The target was a glutaredoxin from Gammaproteobacteria, possibly one domain of a longer protein. Glutaredoxins are small enzymes that use glutathione to reduce disulfide bonds. The binder was an antibody Fv, a heavy-chain and a light-chain variable domain. Structures and changes in binding were both computed, the latter from how a structure prediction model rated each interface; nothing was measured in the lab, so whether any design really binds is unknown.

Target sequence: MSDKVKITMYASEYCSYCMAARMLLKKKGVDYDEVLVTDDPALREEMERRSNRTSVPQIFIADQAIGGFDELYELEESGELDRILNQQQDITSN

Starting design, heavy chain then light chain: VH: EVQLQQSGAELVKPGASVKLSCTASGFTSSVISIHWVKQRPEKGLEWIGRIILEFLIAKYDPKFQDKATITADTSSNTAYLQLSSLTSEDTAVYYCAGVGTGPMKYWGQGTTLTVSS VL: DIQMTQSPASLSASVGETVTITCRASGNINSLLAWYQQKQGKSPQLLVYNANTLADGVPSRFSGSGSGTQYSLKINSLQPEDFGSYYCQHYKITPLTFGGGTKLEIK

Co-folded model of the target and the binder:
């Protein structure tokens, strides 16, 4: 319960793919830190450095670069996203 | 539980375009995406692409990027495959398949496309 | 892109025999693999998913196994209705790809 995986999403307010990513993460019931890069060159540079990409959204799970919405959705579609999100829950098992 | 009904066989001339349809019925909430698969006689199955129904976002195998256009109308639970600039290489059976998570669980009956002079 | 190499391409066997079909992926697909059966003139039908899970209604004489890049479909006690073609397919990452198929003929 307290061992939630760390999720960060670089996004903008007016991006349709960012909206889709927010909706997917909300459906999965996970919390995430959103970094808005709109009109912020330093945050955009940080996103580009971490992701090696220039477009939003960019999603990180446990500090691993997932990519944008397409990559996040592929993990959901395959069932792999649930496996990744549930890795931390097994830590509390004794 | 989910049924996928595809449009009927097509006989078309080279250079034309065609639009195939795939309509879902039953417990359609279990279908998150519609995939399109090509099968030529004595050839295997080739994935063309898929569309995510909630967002209407399509993705293609690069081999089909300039040949195929996948769209959908969620009000009628129908996905479409449009094929352009038809050649004899496009003669095949085309399947739609419904995916929730993981495998292609629901398959349409297939649509035979014949491209002939 | 991940390619699937399926073998054999064709197979002839008698009713009651056990057969095994294999697929090799060019990269790790983490057990995200399905097997389909296609009877002559019909659509493919899901047999196995996640490498080893039987789809609903599939007889227990079918079983899947494997991990990483190597996978197998086993059919015990072959029945006349098992005649047809079999395909593996990964769903790890797009583009999704199928094996070349195995045509199973019953003697």
């Amino acid at each position: 319960m307290s061992d939630k995986v760390k999720i960060t999403m670089y996004a903008s307010e007016y991006c349709s793919y960012c909206m889709a990513a927010r909706m997917l993460l909300k459906k999965k019931g996970v919390d995430y830190d959103e970094v808005l890069v709109t009109d912020d060159p330093a945050l955009r540079e940080e996103m580009e450095r971490r992701s090696n990409r220039t477009s939003v959204p960019q999603i990180f799970i446990a500090d691993q670069a997932i990519g944008g919405f397409d990559e996040l959705y592929e993990l959901e579609e395959s069932g792999e996203l649930d496996r990744i999100l549930n890795q931390q829950q097994d830590i509390t098992s004794n | 539980e989910v049924q996928l009904q595809q449009s009927g066989a097509e006989l078309v001339k080279p250079g034309a375009s065609v639009k195939l349809s795939c309509t879902a019925s039953g417990f359609t909430s279990s279908v998150i995406s519609i995939h399109w698969v090509k099968q030529r006689p004595e050839k295997g199955l080739e994935w063309i692409g898929r569309i995510i129904l909630e967002f209407l976002i399509a993705k293609y195998d690069p081999k089909f990027q300039d040949k195929a256009t996948i769209t959908a109308d969620t009000s009628s639970n129908t996905a479409y495959l449009q094929l352009s600039s038809l050649t004899s290489e496009d003669t095949a059976v085309y399947y739609c398949a419904g995916v929730g998570t993981g495998p292609m669980k629901y398959w349409g009956q297939g649509t035979t496309l014949t491209v002939s002079s | 892109d991940i390619q699937m190499t399926q073998s054999p391409a064709s197979l002839s066997a008698s009713v009651g025999e056990t057969v095994t079909i294999t697929c090799r992926a060019s990269g790790n697909i983490n057990s995200l693999l399905a097997w389909y059966q296609q009877k002559q003139g019909k659509s493919p039908q899901l047999l196995v998913y996640n490498a080893n899970t039987l789809a609903d209604g599939v007889p227990s004489r079918f079983s899947g196994s494997g991990s990483g890049t190597q996978y197998s479909l086993k059919i015990n006690s072959l029945q006349p209705e098992d005649f047809g073609s079999y395909y593996c397919q990964h769903y790890k990452i797009t583009p999704l790809t199928f094996g070349g198929g195995t045509k199973l003929e019953i003697k």

Residues were numbered sequentially along each chain shown, not by an antibody scheme.

The modelled site lay almost entirely on helices of the target. One part was largely apolar, with Y17, A20, M23, L24 and F69, and had the basic K27 at its edge. The other was strongly acidic, with D70, E74, E76, E77 and E80 near Y73, S78, G79 and R83. In the starting design, heavy-chain I52, F55 and I57 covered the apolar part, and E54 formed a salt bridge with target K27. Heavy-chain S33, H35, R50 and G102 all met target E77, while light-chain N30, L32, Y91, K92 and T94 reached E74, S78, E80 and R83.

Each variant below was compared with the working design, the best found up to that point.

## Light-chain I93T

Light-chain I93, in CDR-L3, made only slight contact with target E74. The edit replaced it with a smaller, polar residue. Outcome of I93T: predicted to leave the complex with the target about unchanged, so the working design was kept. T93 touched E74 as lightly as I93 had, which probably explains why the swap mattered little.

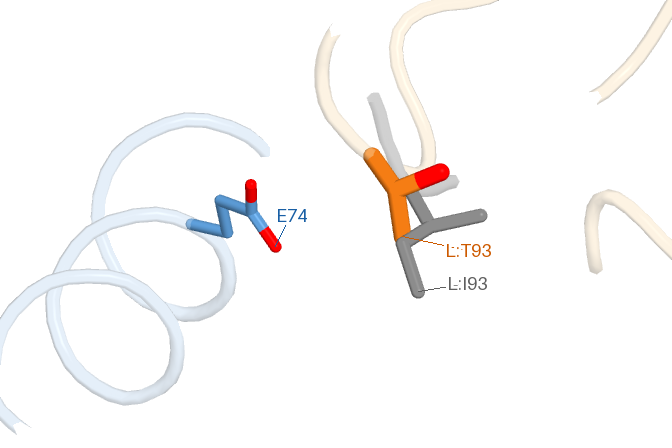
Light-chain I93T beside target residue E74, with the old side chain in gray, the new one in orange and the target in blue. Here and below, any dashes link polar atoms that lie close in one sampled model; some don't hold up in repeat predictions, and the text doesn't count them.

## Heavy-chain E54D/G102Y

Two heavy-chain edits were made together. E54, in CDR-H2, formed the salt bridge with target K27, and G102, in CDR-H3, formed a backbone-to-backbone hydrogen bond with target E77. As a variant of the working design, E54D/G102Y was predicted to be a far weaker binder of the target, and it was dropped. The modelled complex was too uncertain for its new contacts to be read. D54 kept the negative charge on a shorter side chain, while Y102 put a bulky ring where there had been none; the second change may have been the more disruptive, but the pair did not separate them.

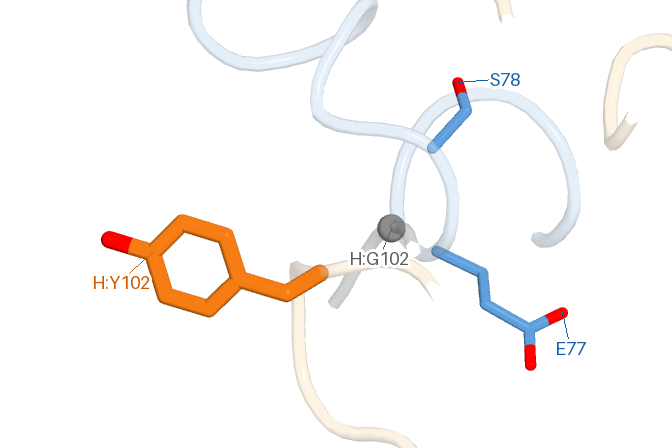
Heavy-chain G102Y beside target residues E77 and S78.

## Light-chain Y91F

Light-chain Y91, in CDR-L3, packed against target S78. The edit removed its hydroxyl and kept the ring. Our calculations indicated that Y91F was close to neutral toward complex formation with the target, and the working design stayed as it was. F91 packed against S78 just as Y91 had, which suggests that the ring, not the hydroxyl, did the work here.

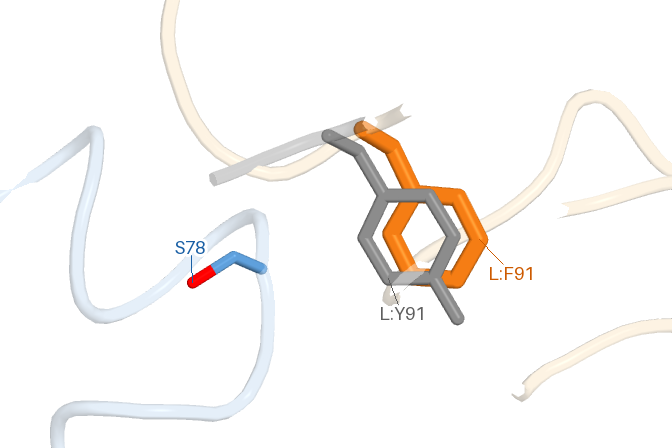
Light-chain Y91F beside target residue S78.

## Light-chain Y91L/T94D

This variant changed Y91 again, now to an aliphatic residue, together with T94, also in CDR-L3. T94 hydrogen-bonded to target E74 and packed against it. Y91L/T94D was predicted to render the binder far less potent at binding the target than the working design, which was retained. No reliable placement of the new side chains emerged. D94 would have set a negative charge near the negative E74, a likely source of repulsion, though the loss of the ring at position 91 may have contributed as much.

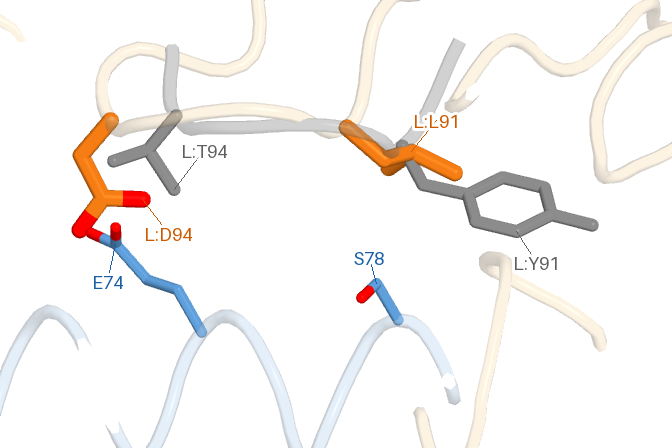
Light-chain Y91L and T94D beside target residues E74 and S78.

## Heavy-chain S33H/I52F

Heavy-chain S33, in CDR-H1, hydrogen-bonded to target E77, and I52, in CDR-H2, packed against target F69 and Y73. Both were replaced by larger, ring-bearing residues. There was reason to expect, from the computed interface, that S33H/I52F made binding to the target much weaker, and neither edit was carried forward. The model did not settle on a trustworthy pose. Added bulk at two contact positions is a plausible cause, but which one mattered more is unknown.

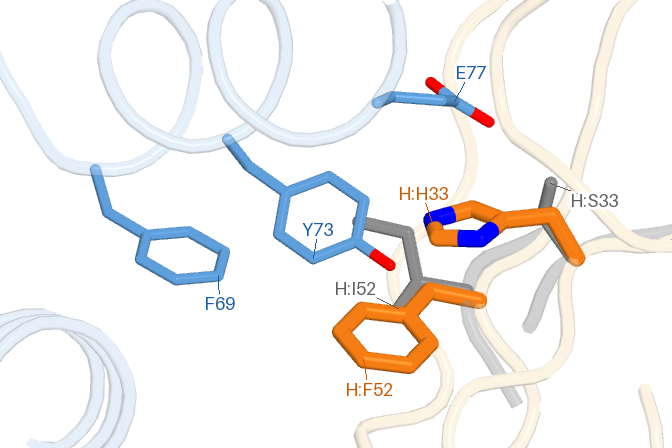
Heavy-chain S33H and I52F beside target residues F69, Y73 and E77, with the variant laid onto the earlier design's pose.

## Heavy-chain I32D/light-chain L32V

Heavy-chain I32, in CDR-H1, only grazed target Y73. Light-chain L32, in CDR-L1, packed against target S78 and E80. One edit introduced a negative charge, and the other trimmed an apolar side chain. Outcome of I32D/L32V: predicted to stabilize the complex with the target, a plain gain, so both edits entered the working design. D32 still grazed Y73, and V32 still packed against S78 and E80. Light-chain K92 now also packed against E80, while heavy-chain S33 lost its hydrogen bond to E77. These contacts did not clearly explain the gain, and it could not be assigned to either edit.

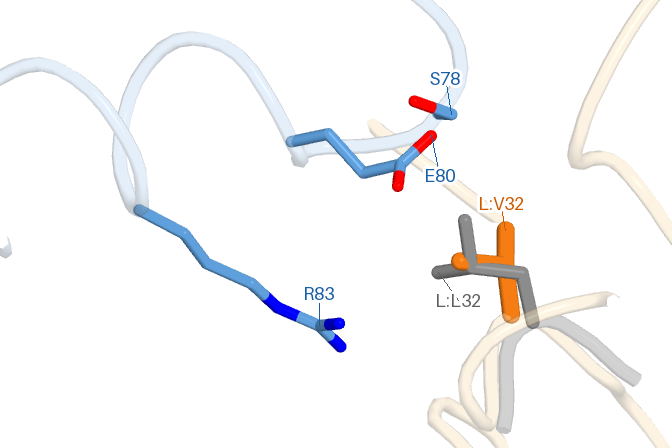
Light-chain L32V beside target residues S78, E80 and R83.

## Light-chain T94S

Light-chain T94 hydrogen-bonded to target E74. The edit kept the hydroxyl and removed a methyl group. As a variant of the working design, T94S was predicted to be about as effective a binder of the target, and it was not adopted. S94 kept the hydrogen bond to E74 and added one from its own backbone. Elsewhere, heavy-chain S33 and V99 gained contacts with E77, while heavy-chain R50 lost its salt bridge there and light-chain K92 no longer packed against E80. The retained hydroxyl probably accounts for the small effect.

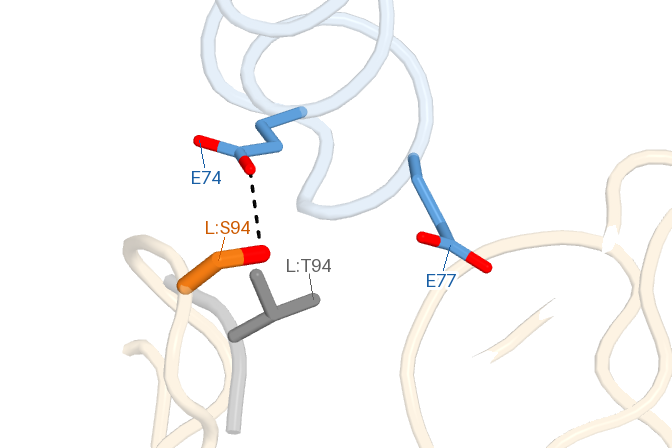
Light-chain T94S beside target residues E74 and E77.

## Heavy-chain D32K/light-chain I93A

Heavy-chain D32, grazing target Y73, was changed from an acid to a base. Light-chain I93, lightly touching target E74, was cut back to alanine. Our calculations indicated that D32K/I93A favored complex formation with the target, again by a plain margin, and both edits were carried forward. The two new residues made the same slight contacts as the old ones. Heavy-chain S33 hydrogen-bonded to E77 and V99 packed against it, but R50 lost its contacts with Y73 and E77, and K59 lost its salt bridge with E74. A positive charge near this acidic surface may have helped, although K32 formed no salt bridge in the model.

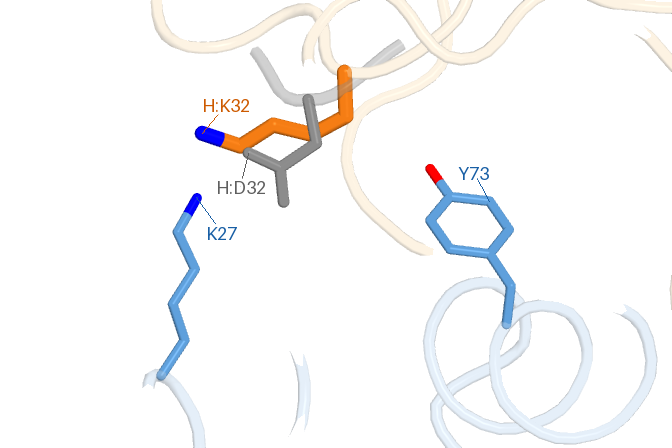
Heavy-chain D32K beside target residues K27 and Y73.

## Heavy-chain F55I/light-chain Y91L

Heavy-chain F55, in CDR-H2, packed against target A20, M23 and F69, and light-chain Y91 packed against target S78. Both rings were replaced by aliphatic side chains. F55I/Y91L was predicted to render the binder far less potent at binding the target than the working design, which was kept. I55 still reached M23 and F69 but not A20, and L91 only brushed S78. Heavy-chain S33, H35 and V99 lost their contacts with E77, whereas heavy-chain R50 regained a salt bridge there and light-chain N30 hydrogen-bonded to E80. The smaller contact left by the missing rings is a likely cause, shared between the two edits.

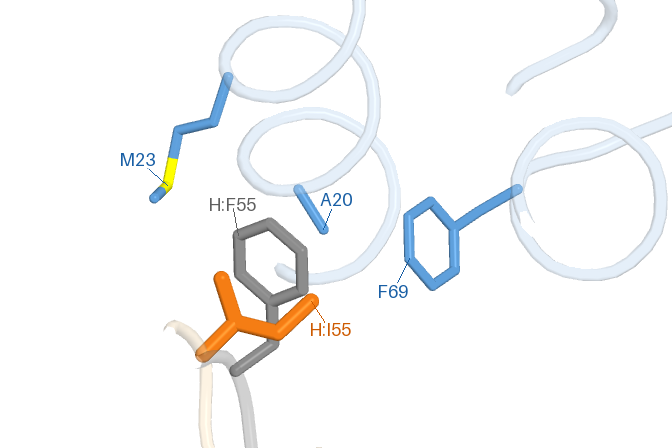
Heavy-chain F55I beside target residues A20, M23 and F69.

## Light-chain A93I

This variant restored isoleucine at light-chain position 93, where A93 lightly touched target E74. There was reason to expect, from the prediction, that A93I made binding to the target neither appreciably stronger nor weaker, and A93 was kept. I93 touched E74 just as lightly. Because restoring it cost little, most of the predicted gain from D32K/I93A probably came from D32K.

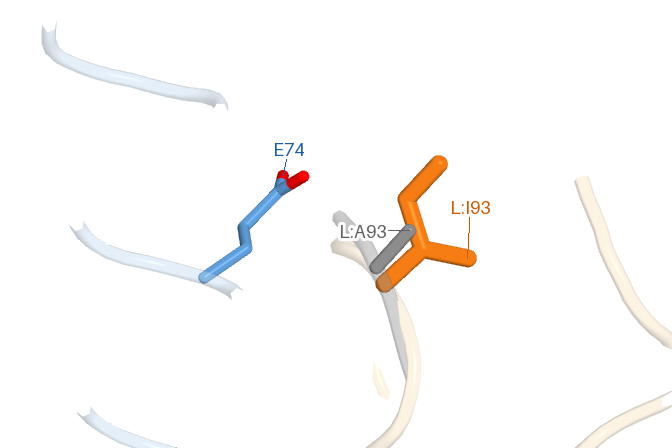
Light-chain A93I beside target residue E74.

## Heavy-chain E54I/light-chain A93G

Heavy-chain E54 held its salt bridge with target K27, and light-chain A93 lightly touched target E74. The edits made position 54 uncharged and removed the last side-chain carbon at position 93. Outcome of E54I/A93G: predicted to destabilize the complex with the target, by a plain margin, so neither was adopted. I54 had no lasting contact with the target, and G93 touched E74 as lightly as before. Heavy-chain K59 regained its salt bridge with E74, while light-chain K92 stopped packing against E80. The lost charge pairing with K27 is the likelier reason, though a contribution from A93G could not be excluded.

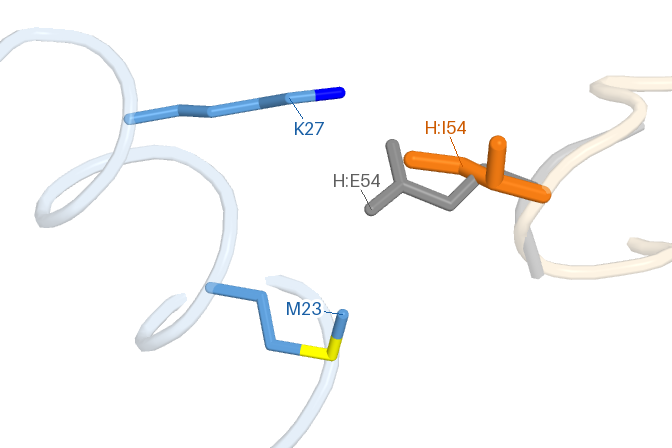
Heavy-chain E54I beside target residues M23 and K27.

## Heavy-chain S33G/light-chain Y91M

Heavy-chain S33 hydrogen-bonded to target E77, and light-chain Y91 packed against target S78. One edit removed a polar side chain, and the other exchanged a ring for a flexible chain. As a variant of the working design, S33G/Y91M was predicted to be a far weaker binder of the target, and it was set aside. G33 made no lasting contact, M91 only skimmed S78, and heavy-chain H35 also lost its hydrogen bond to E77. New contacts of heavy-chain R50 and K59 with D70, and of light-chain N30 with E80, did not make up for this. The lost hydroxyl and the lost ring may both have counted.

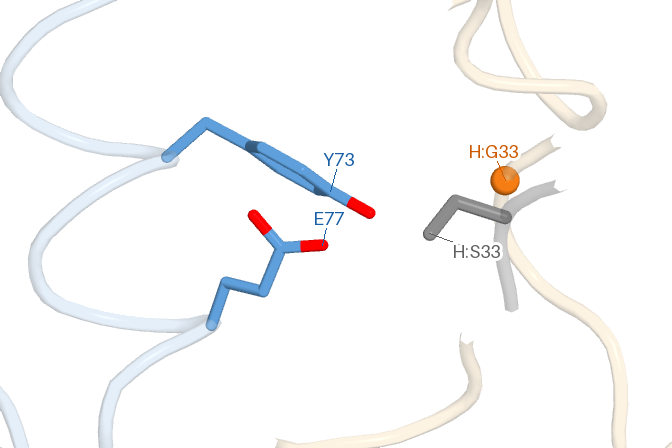
Heavy-chain S33G beside target residues Y73 and E77.

## Heavy-chain A58S

Heavy-chain A58, in CDR-H2, had no lasting contact with the target. The edit added a small hydroxyl. Our calculations indicated that A58S was about neutral toward complex formation with the target, and A58 was retained. S58 made no lasting contact either, consistent with a position that faced away from the interface or sat beyond its reach.

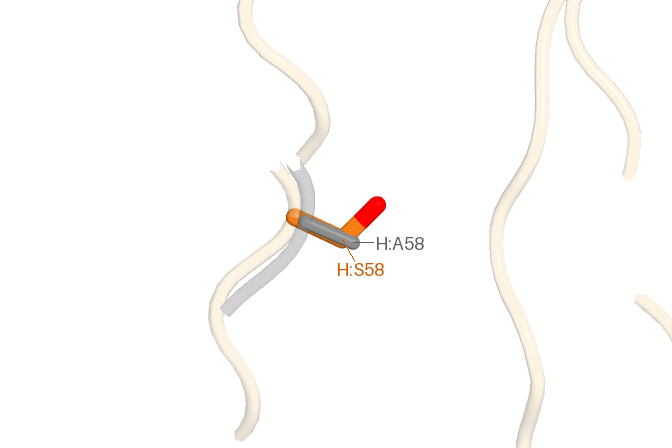
Heavy-chain A58S, with no target residue close enough to be drawn.

## Heavy-chain I52K/light-chain N50Y

Heavy-chain I52 packed against target F69 and Y73. Light-chain N50, in CDR-L2, barely met target S78. The edits put a charge at the first position and a large ring at the second. I52K/N50Y was predicted to render the binder far less potent at binding the target than the working design, which stood. K52 packed against and hydrogen-bonded to Y73 but lost F69, and Y50 packed against R83. Heavy-chain S33 and H35 lost their hydrogen bonds to E77, and F55 lost A20, despite new contacts from heavy-chain R50 to E77 and from light-chain N30 and A93 to E80 and E74. A charged side chain probably suited the apolar F69 poorly, but the share due to N50Y is unknown.

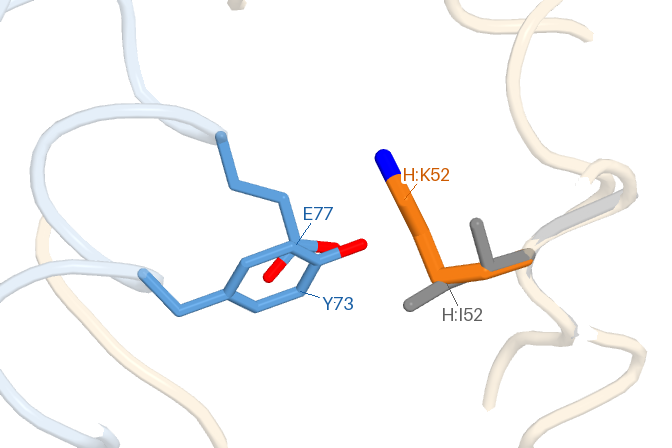
Heavy-chain I52K beside target residues Y73 and E77, with the old binder laid onto the new pose.

## Light-chain L96Y

Light-chain L96, in CDR-L3, had no lasting contact with the target. The edit put a larger, aromatic side chain with a hydroxyl in its place. There was reason to expect, from the computed interface, that L96Y made binding to the target much stronger, and it joined the working design. Y96 hydrogen-bonded to target E77 and packed against it. Heavy-chain R50 regained its salt bridge with E77 and light-chain N30 its hydrogen bond to E80, while heavy-chain V99 no longer packed against E77. As the only edit, L96Y accounted for the whole change, probably because its size and polarity let it engage E77.

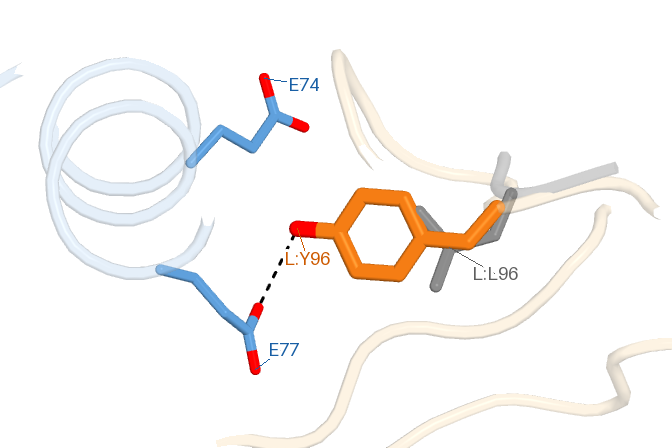
Light-chain L96Y beside target residues E74 and E77.

## Heavy-chain I57Y/light-chain V32R

Heavy-chain I57, in CDR-H2, packed against target Y17 and F69, and light-chain V32 packed against target S78 and E80. Both were exchanged for larger, more polar residues. Outcome of I57Y/V32R: predicted to destabilize the complex with the target by a large margin, so neither was kept. Y57 still packed against Y17 and F69 and hydrogen-bonded to the backbone of S16. R32 formed a salt bridge with E80 and hydrogen-bonded to the backbone of S78, but light-chain K92 lost all contact with E80, and heavy-chain E54 no longer packed against K27. R32 may simply have displaced K92, one positive charge replacing another; the effect of I57Y could not be separated.

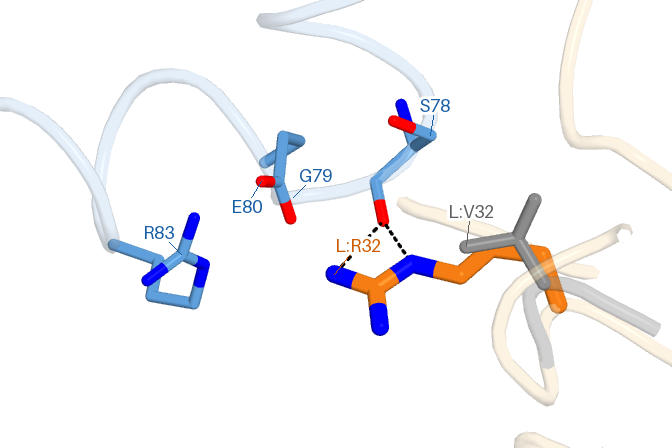
Light-chain V32R beside target residues S78, G79, E80 and R83.

## The final design

The best design overall was the one that gained L96Y. It differed from the start by heavy-chain I32K and light-chain L32V, I93A and L96Y, and was predicted to bind far more strongly than the start.

Final design, heavy chain then light chain: VH: EVQLQQSGAELVKPGASVKLSCTASGFTSSVKSIHWVKQRPEKGLEWIGRIILEFLIAKYDPKFQDKATITADTSSNTAYLQLSSLTSEDTAVYYCAGVGTGPMKYWGQGTTLTVSS VL: DIQMTQSPASLSASVGETVTITCRASGNINSVLAWYQQKQGKSPQLLVYNANTLADGVPSRFSGSGSGTQYSLKINSLQPEDFGSYYCQHYKATPYTFGGGTKLEIK

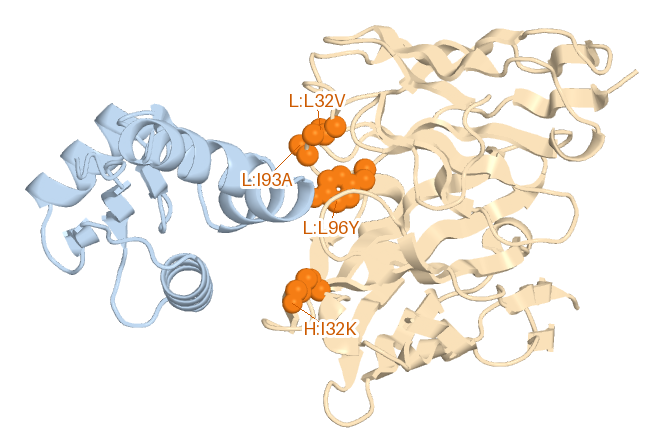
The whole final complex, with the target in pale blue, the binder in pale orange and the side chains that differ from the start as orange spheres.

## What this target wanted from a binder

The predictions favored a binder centered on target E77. In the final model, heavy-chain S33, H35, R50 and G102 and light-chain Y96 all met it, and Y96 had the clearest support because it was tested alone. Heavy-chain position 33 seemed to want a small polar residue, since histidine and glycine each accompanied large losses, though always beside a second edit.

For the apolar patch, they favored keeping heavy-chain I52, F55 and I57. Every replacement tried there coincided with a large loss, but none was tested alone. Beside the patch, an acid at heavy-chain position 54 suited K27; glutamate was the safe choice, as aspartate was tried only alongside G102Y.

Along the acidic strip, light-chain position 91 appeared to need an aromatic ring: phenylalanine served about as well as tyrosine, whereas leucine and methionine appeared only in much weaker pairs. Position 94 accepted either small hydroxyl residue, and an acid facing E74 is best avoided. Light-chain K92 suited E80, and a small apolar residue at light-chain position 32 left it room. Lysine at heavy-chain position 32 was probably better than aspartate, but was never compared directly with the original isoleucine.

Light-chain position 93 and heavy-chain position 58 tolerated the single edits tried, so they offered little to gain. The predictions advise against adding bulk or charge where a side chain already fits, and favor looking for gains at nearby positions that do not yet touch the target.